Biochemist: A tyrosine sits amid this site, with a phenylalanine to one side and a cluster of acidic residues to another. The target is a Rad60/SUMO-like domain-containing protein: MEVDEMDPHKMTLQELGKHFYGRTVQFKLKNGKTKTIFVQDIMNEEDDEPELTFIGGSEENEVRISEIVSACEIKK

The starting design is a helical minibinder of 83 residues: MSKEELYKEFKEVIEELDKENKEASEEIAEELADVLEDMPEQIKEAGREYIKEQYEHGGIKAIQNWVKEIKKRPNKLIRLFNQ

The two are predicted to dock like this:
């Protein structure tokens, strides 16, 4: 399947929900690494999270929007 | 969709995925129908897909955890998908 690389910084919360909530997403990070998580939640200031954060189900599986270069959904 | 229809639909989906755990399927379907009955139809329609994704990720336990999380913050789903 075709893989669409997206820029979360340019997306609205609703777009992020539509594309990433409940899906396995590969994030390219500014440190040059990649992190693949199953996005269980997307949190922001309304959730007492200082910046938009993708939640993977454990404390170690969090990715903050400031760490991200791009994201794509992984279909299996 | 009514709560009863949601219950029946979710129960069938979960039972198809995990036939060994009928009691859990009934409990999960009831709780999920309770939470989702007042939500927009888009969320109700997507529920089957999210159940499948959760099951593929971590089986029946992942579905149970997901239900617990959305019950804690039901307005969260509305914020993510309302539009």
């Amino acid at each position: 399947m075709e893989v669409d690389e997206m820029d979360p910084h340019k997306m609205t919360l609703q777009e992020l929900g539509k594309h990433f909530y409940g899906r396995t997403v590969q994030f390219k990070l500014k440190n040059g690494k990649t992190k693949t998580i199953f996005v269980q939640d997307i949190m922001n200031e309304e959730d007492d999270e200082p910046e938009l954060t993708f939640i993977g189900g454990s404390e170690e599986n969090e990715v903050r929007i400031s760490e991200i270069v791009s994201a794509c959904e992984i279909k299996k | 969709m009514s709560k009863e229809e949601l219950y029946k639909e979710f129960k069938e989906v979960i039972e198809e995925l995990d036939k060994e755990n009928k009691e859990a399927s009934e409990e999960i379907a009831e709780e999920l129908a309770d939470v989702l009955e007042d939500m927009p139809e888009q969320i109700k329609e997507a529920g089957r897909e999210y159940i499948k994704e959760q099951y593929e990720h971590g089986g029946i336990k992942a579905i149970q955890n997901w239900v617990k999380e959305i019950k804690k913050r039901p307005n969260k789903l509305i914020r993510l998908f309302n539009q």

How do they meet?

Structural biologist: Every structure and outcome here is a computed prediction, with nothing measured at the bench. That target tyrosine, Y21, is surrounded by binder Y50, W66, L77, L80 and F81. The binder's third helix covers target F38, while binder R73, K76 and R79 face the target's acidic D41, E46 and D47.

Biochemist: What do R79L and F81I do in the binder's fifth helix?

Structural biologist: Predicted affinity decreases. Binder R79 forms salt bridges with target E46 and D47, and binder F81 rests against target G17 and Y21. The variant has no dependable placement. Losing either the charge or the ring could be responsible.

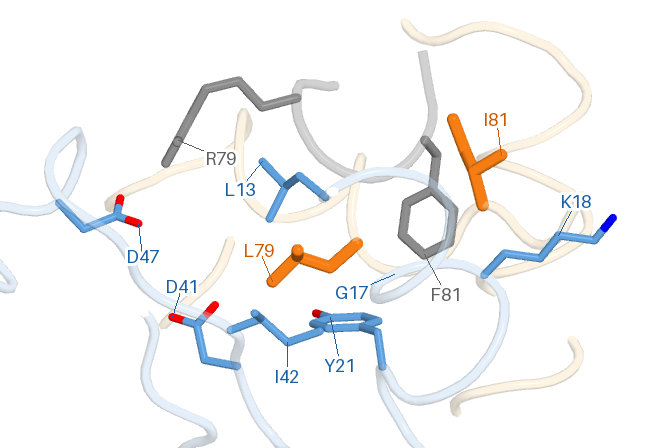
R79L and F81I are overlaid on the earlier pose near target G17, Y21 and D47, with old side chains gray, new ones orange and target residues blue. Each close-up shows one of several predicted models, with close polar atoms joined by dashes; the discussion ignores those that don't recur across predictions.

Biochemist: What about H57K, in the third helix?

Structural biologist: It is predicted to be harmful. Binder H57 lies against target F38, and with lysine the binding arrangement becomes uncertain. A long, charged chain may suit that aromatic surface less than a compact side chain does.

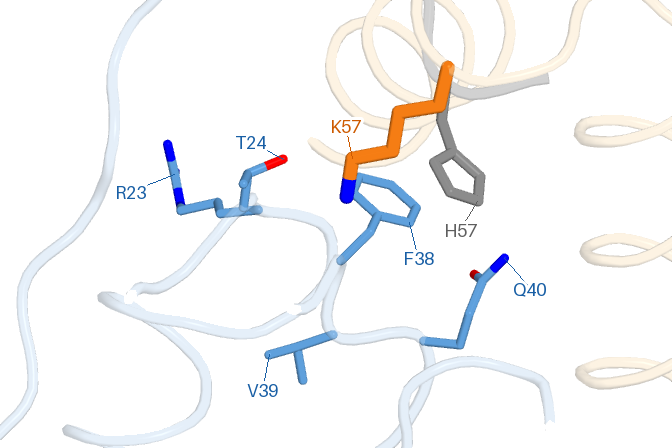
H57K is overlaid on the earlier pose near target R23 and F38.

Biochemist: And E23K together with H57K?

Structural biologist: This variant is also predicted to bind more weakly. Binder E23, in the second helix, has no lasting target contact, and neither lysine can be placed reliably. Replacing the histidine beside target F38 could be explanation enough.

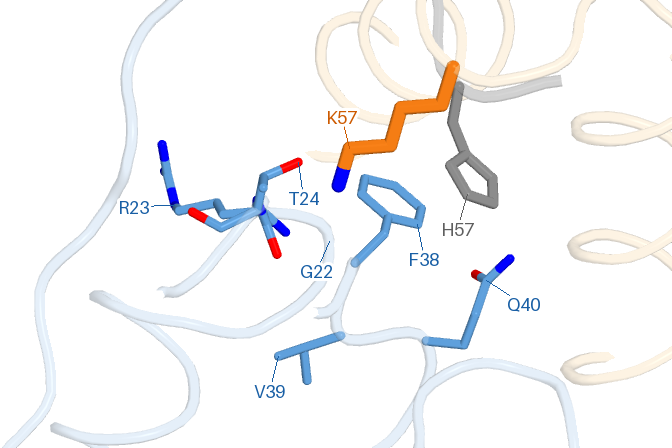
H57K is superimposed on the earlier pose beside target R23, T24 and F38.

Biochemist: How do L77S and N82Y fare in the fifth helix?

Structural biologist: They lower predicted affinity. Binder L77 presses against target Y21, whereas binder N82 only grazes target Q14. The new contacts are uncertain. Serine would offer the target's ring little nonpolar surface, though the added tyrosine could matter too.

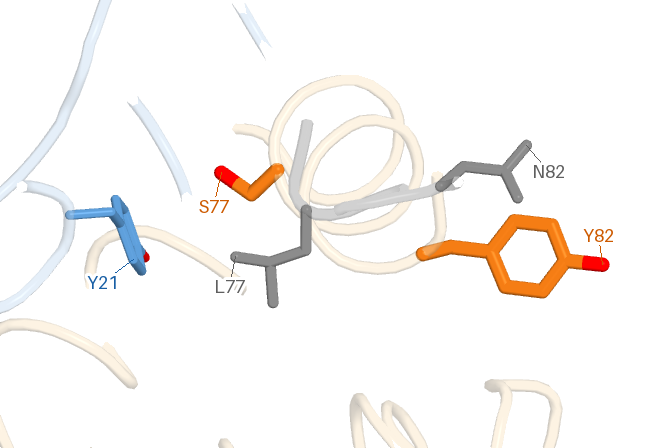
L77S and N82Y are overlaid on the earlier pose with target Y21.

Biochemist: What happens with R73H and L80Q?

Structural biologist: Predicted affinity decreases sharply. Binder R73, in a loop, pairs with target D47, and binder L80 nestles among target L13, G17 and Y21. No convincing arrangement emerges for the variant. Weakening a charge pair and putting an amide in a nonpolar patch may both cost something.

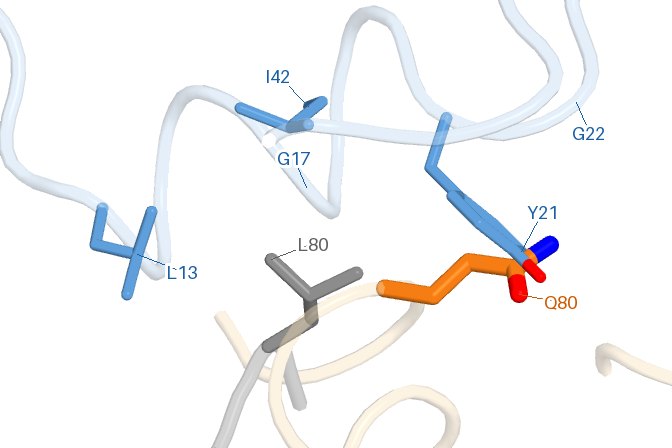
L80Q is overlaid on the earlier pose among target L13, G17 and Y21.

Biochemist: And L80P alone?

Structural biologist: The variant is predicted to bind more weakly. Leucine covers the patch beside target Y21, while proline's contacts cannot be assigned with confidence. Proline lacks a backbone amide hydrogen, so it may distort the fifth helix as well as reduce packing.

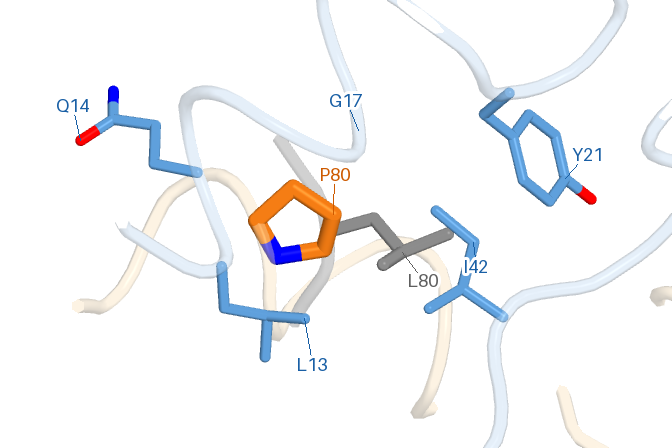
L80P is shown with target L13, G17, Y21 and I42.

Biochemist: What does Q54N do in the third helix?

Structural biologist: It is predicted to be harmless, with no clear gain. The shorter amide still touches target F38 but loses the hydrogen bond to target Q40. Elsewhere, binder Q42 gains contact with target K18, perhaps compensating. The starting sequence remains the working design.

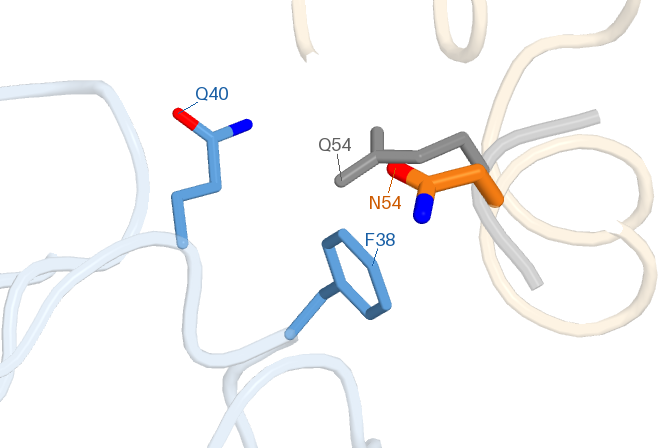
Q54N is shown beside target F38 and Q40.

Biochemist: Suppose H57K comes with W66I?

Structural biologist: That pair is predicted to be very harmful. Besides changing the contact with target F38, it removes the fourth-helix tryptophan's hydrogen bond to target Y21, which an isoleucine side chain cannot make. That plausibly deepens the loss, although the variant's placement is unresolved.

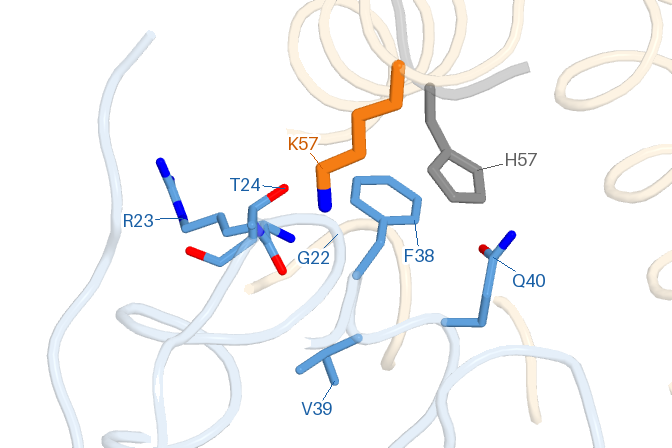
H57K is laid onto the earlier pose near target F38, V39 and Q40.

Biochemist: And H57K with D18E?

Structural biologist: Predicted affinity again falls steeply. Binder D18 sits in a loop without consistent target contact, and the variant finds no reliable position. Losing the histidine at target F38 probably contributes, but the contacts don't explain the larger drop.

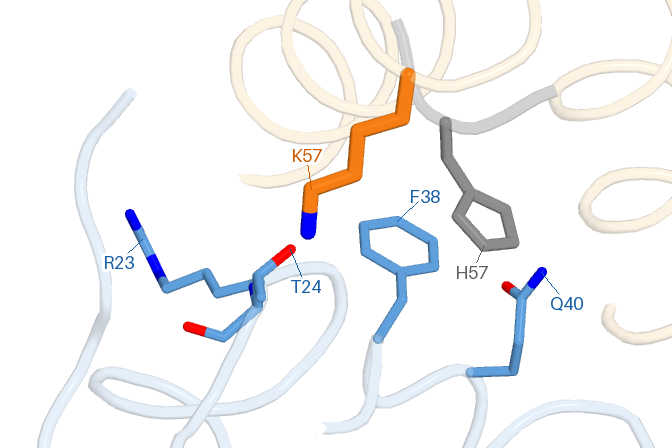
H57K is overlaid on the earlier pose beside target T24, F38 and Q40.

Biochemist: What about Y50L with N82L?

Structural biologist: This variant is predicted to bind more tightly and becomes the working design. Binder L50, in the third helix, meets target Y21 as the tyrosine does, and binder position 82 still only brushes target Q14. Binder Q83 loses its packing against that glutamine. Leucine might fit the ring better or favor the helices, but neither substitution can be credited separately.

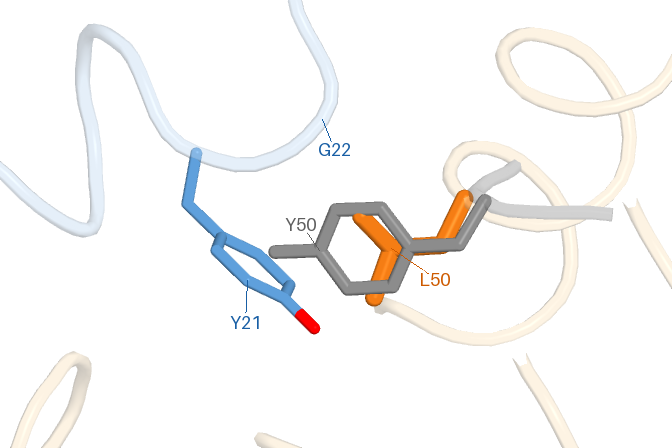
Y50L is shown beside target Y21 and G22.

Biochemist: How does H57N affect that design?

Structural biologist: Predicted affinity is essentially unchanged, so histidine stays. Asparagine preserves the contact with target F38, suggesting that a compact, neutral side chain can serve without a ring. Binder Q54 also gains a hydrogen bond to target Q40, and binder E56 a salt bridge to target K76, without net benefit.

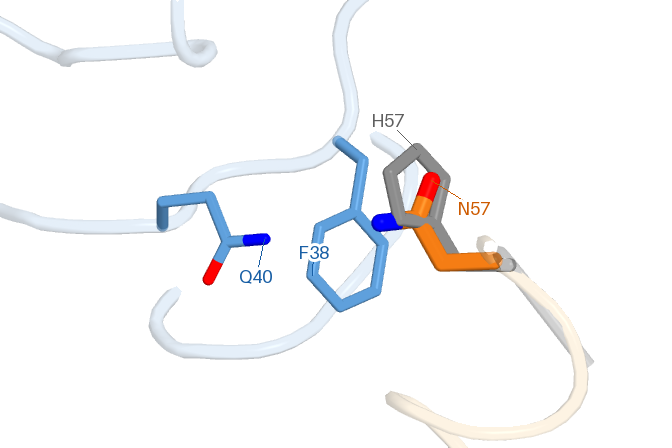
H57N is shown with target F38 and Q40.

Biochemist: What about K76H and R79V on the binder?

Structural biologist: Much weaker binding is predicted. Binder K76 pairs with target D41 and D47 and hydrogen-bonds to the backbone of target I42. Binder R79 engages target N44, E46 and D47. The replacements have no trustworthy placement, and mostly neutral histidine and nonpolar valine presumably leave the acidic cluster short of partners.

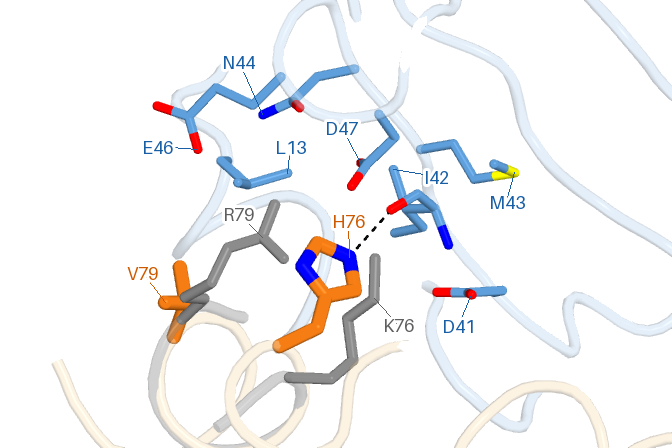
K76H and R79V are shown near target D41, N44, E46 and D47.

Biochemist: And H57K alone, on this working design?

Structural biologist: Here it is predicted to be strongly harmful. The histidine's contact with target F38 again gives way to an uncertain arrangement. Since asparagine is tolerated, lysine's length or charge is the likelier problem than loss of the ring.

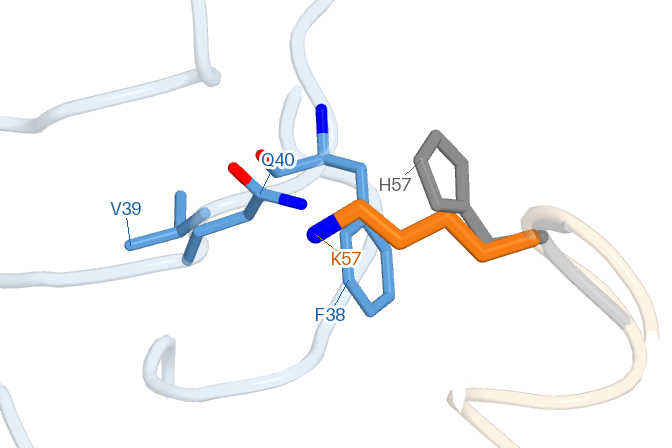
H57K is superimposed on the earlier pose with target F38, V39 and Q40.

Biochemist: What does E69R do in the fourth helix?

Structural biologist: Predicted affinity increases, and the substitution is kept. The glutamate has no stable target contact, whereas arginine lies against target D41 and forms a salt bridge with it. Positive charge appears to suit this acidic surface. Binder Q54 also gains a hydrogen bond to target Q40, and binder L80 a contact with target G17.

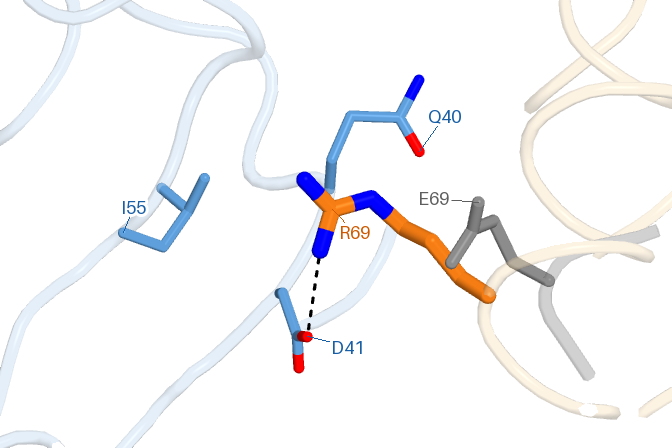
E69R is shown with target Q40, D41 and I55.

Biochemist: And I70L together with R73Y?

Structural biologist: The pair is predicted to be helpful, and both join the working design. Binder position 70 only skims target Y21 either way. At binder position 73, tyrosine gives up arginine's salt bridge and hydrogen bond to target D47 but lies across both that residue and target M43. Binder A62, W66 and R69 gain contacts with target Q40. Broader packing may outweigh the lost charge, though the two substitutions aren't separated.

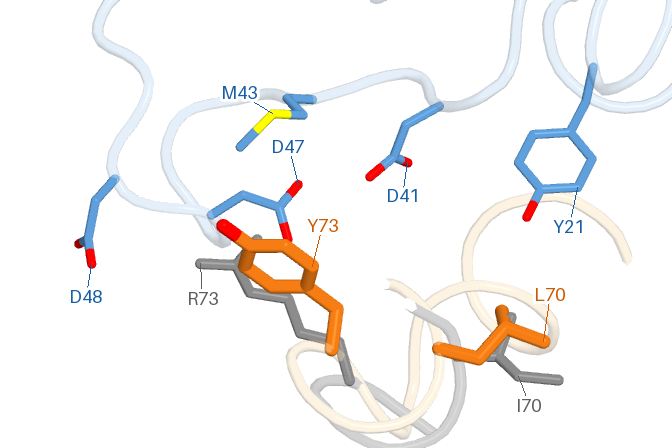
R73Y and I70L are shown with target Y21, M43 and D47.

Biochemist: What about F81L?

Structural biologist: It is predicted to be neutral and isn't kept. Phenylalanine reaches target G17, K18 and Y21, while the smaller leucine retains only the glycine. Binder K76 gains contact with target Y21, and binder E56 loses its salt bridge to target K76. The full ring seems dispensable here.

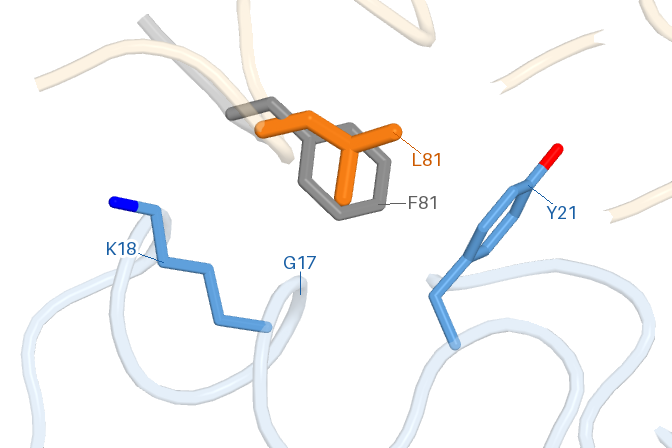
F81L is shown beside target G17, K18 and Y21.

Biochemist: And L80F next door?

Structural biologist: Predicted binding stays about level, so leucine remains. Both side chains contact target L13, G17, Y21 and I42, suggesting the patch accepts either large hydrophobic group. Binder Q54 and R69 gain hydrogen bonds to target Q40, while binder Y73 loses touch with target M43.

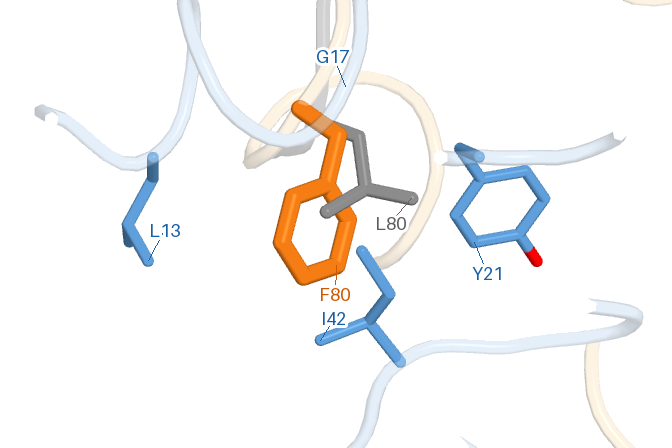
L80F is shown among target L13, G17, Y21 and I42.

Biochemist: How does Q54N fare in the current background?

Structural biologist: Now it is predicted to tighten binding, and it is carried forward. Both amides touch target F38 and hydrogen-bond to target Q40, a bond asparagine lacks in the starting background. The intervening substitutions may position the shorter side chain better, but the contacts alone don't explain its advantage over glutamine.

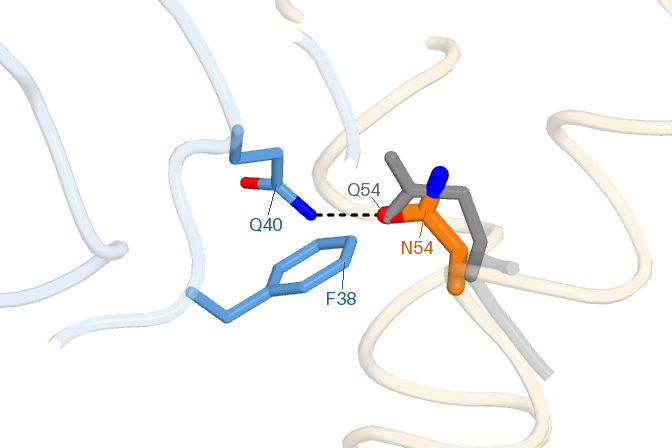
Q54N is shown with target F38 and Q40.

Biochemist: What happens with R69E and F81L?

Structural biologist: Predicted affinity decreases greatly. Binder R69 contacts target I55 and pairs with target D41, whereas glutamate puts a negative charge beside that aspartate. Binder L81 only grazes target G17 and K18, losing phenylalanine's contact with target Y21. Because F81L alone is tolerated in a similar background, the charge reversal is the likelier cause.

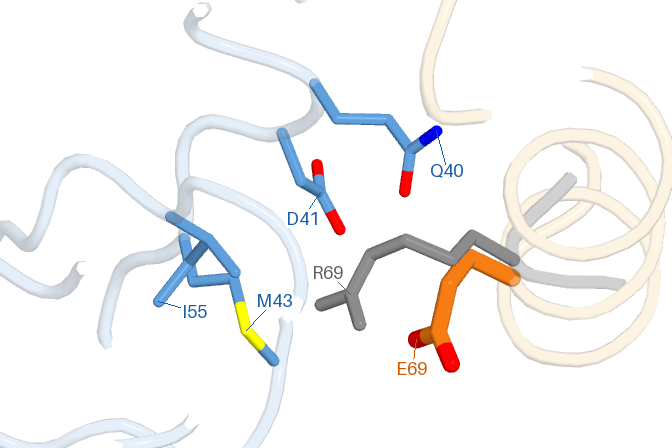
R69E is shown near target Q40, D41 and I55.

Biochemist: Which design comes out best overall?

Structural biologist: The one carrying Y50L, Q54N, E69R, I70L, R73Y and N82L. It is predicted to bind far more tightly than the start, with a confidently modelled interface: MSKEELYKEFKEVIEELDKENKEASEEIAEELADVLEDMPEQIKEAGRELIKENYEHGGIKAIQNWVKRLKKYPNKLIRLFLQ

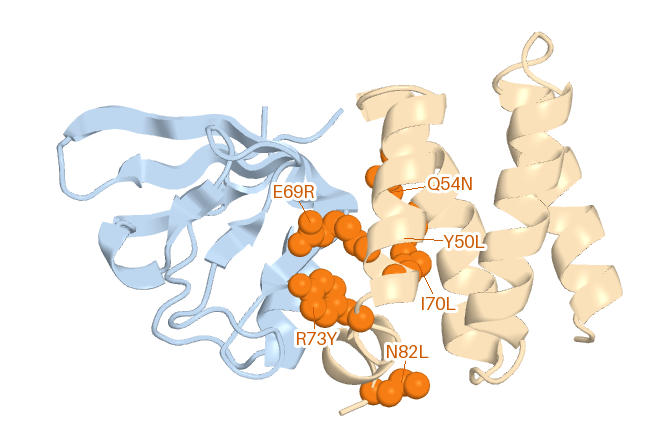
The final complex is shown with the target pale blue, the binder pale orange and side chains that differ from the start as orange spheres.

Biochemist: So what does this target want from a binder?

Structural biologist: The predictions favor hydrophobic cover around target Y21, supplied by binder L50, L77, L80 and F81, plus a hydrogen bond from binder W66. Leucine or phenylalanine serves at binder positions 80 and 81. Proline at 80 is disfavored, as are the pairs that put polar residues at 77 or 80.

Opposite target D41, E46 and D47, they favor long, positive side chains at binder positions 69, 76 and 79, so avoid an acid at 69 or removing the other two charges together. Binder position 73 can trade its charge for a tyrosine against target M43, at least alongside I70L.

Near target F38 and Q40, they favor compact polar side chains: asparagine at binder position 54 once the other substitutions are present, and histidine or asparagine at 57, where every variant with lysine is predicted to bind more weakly.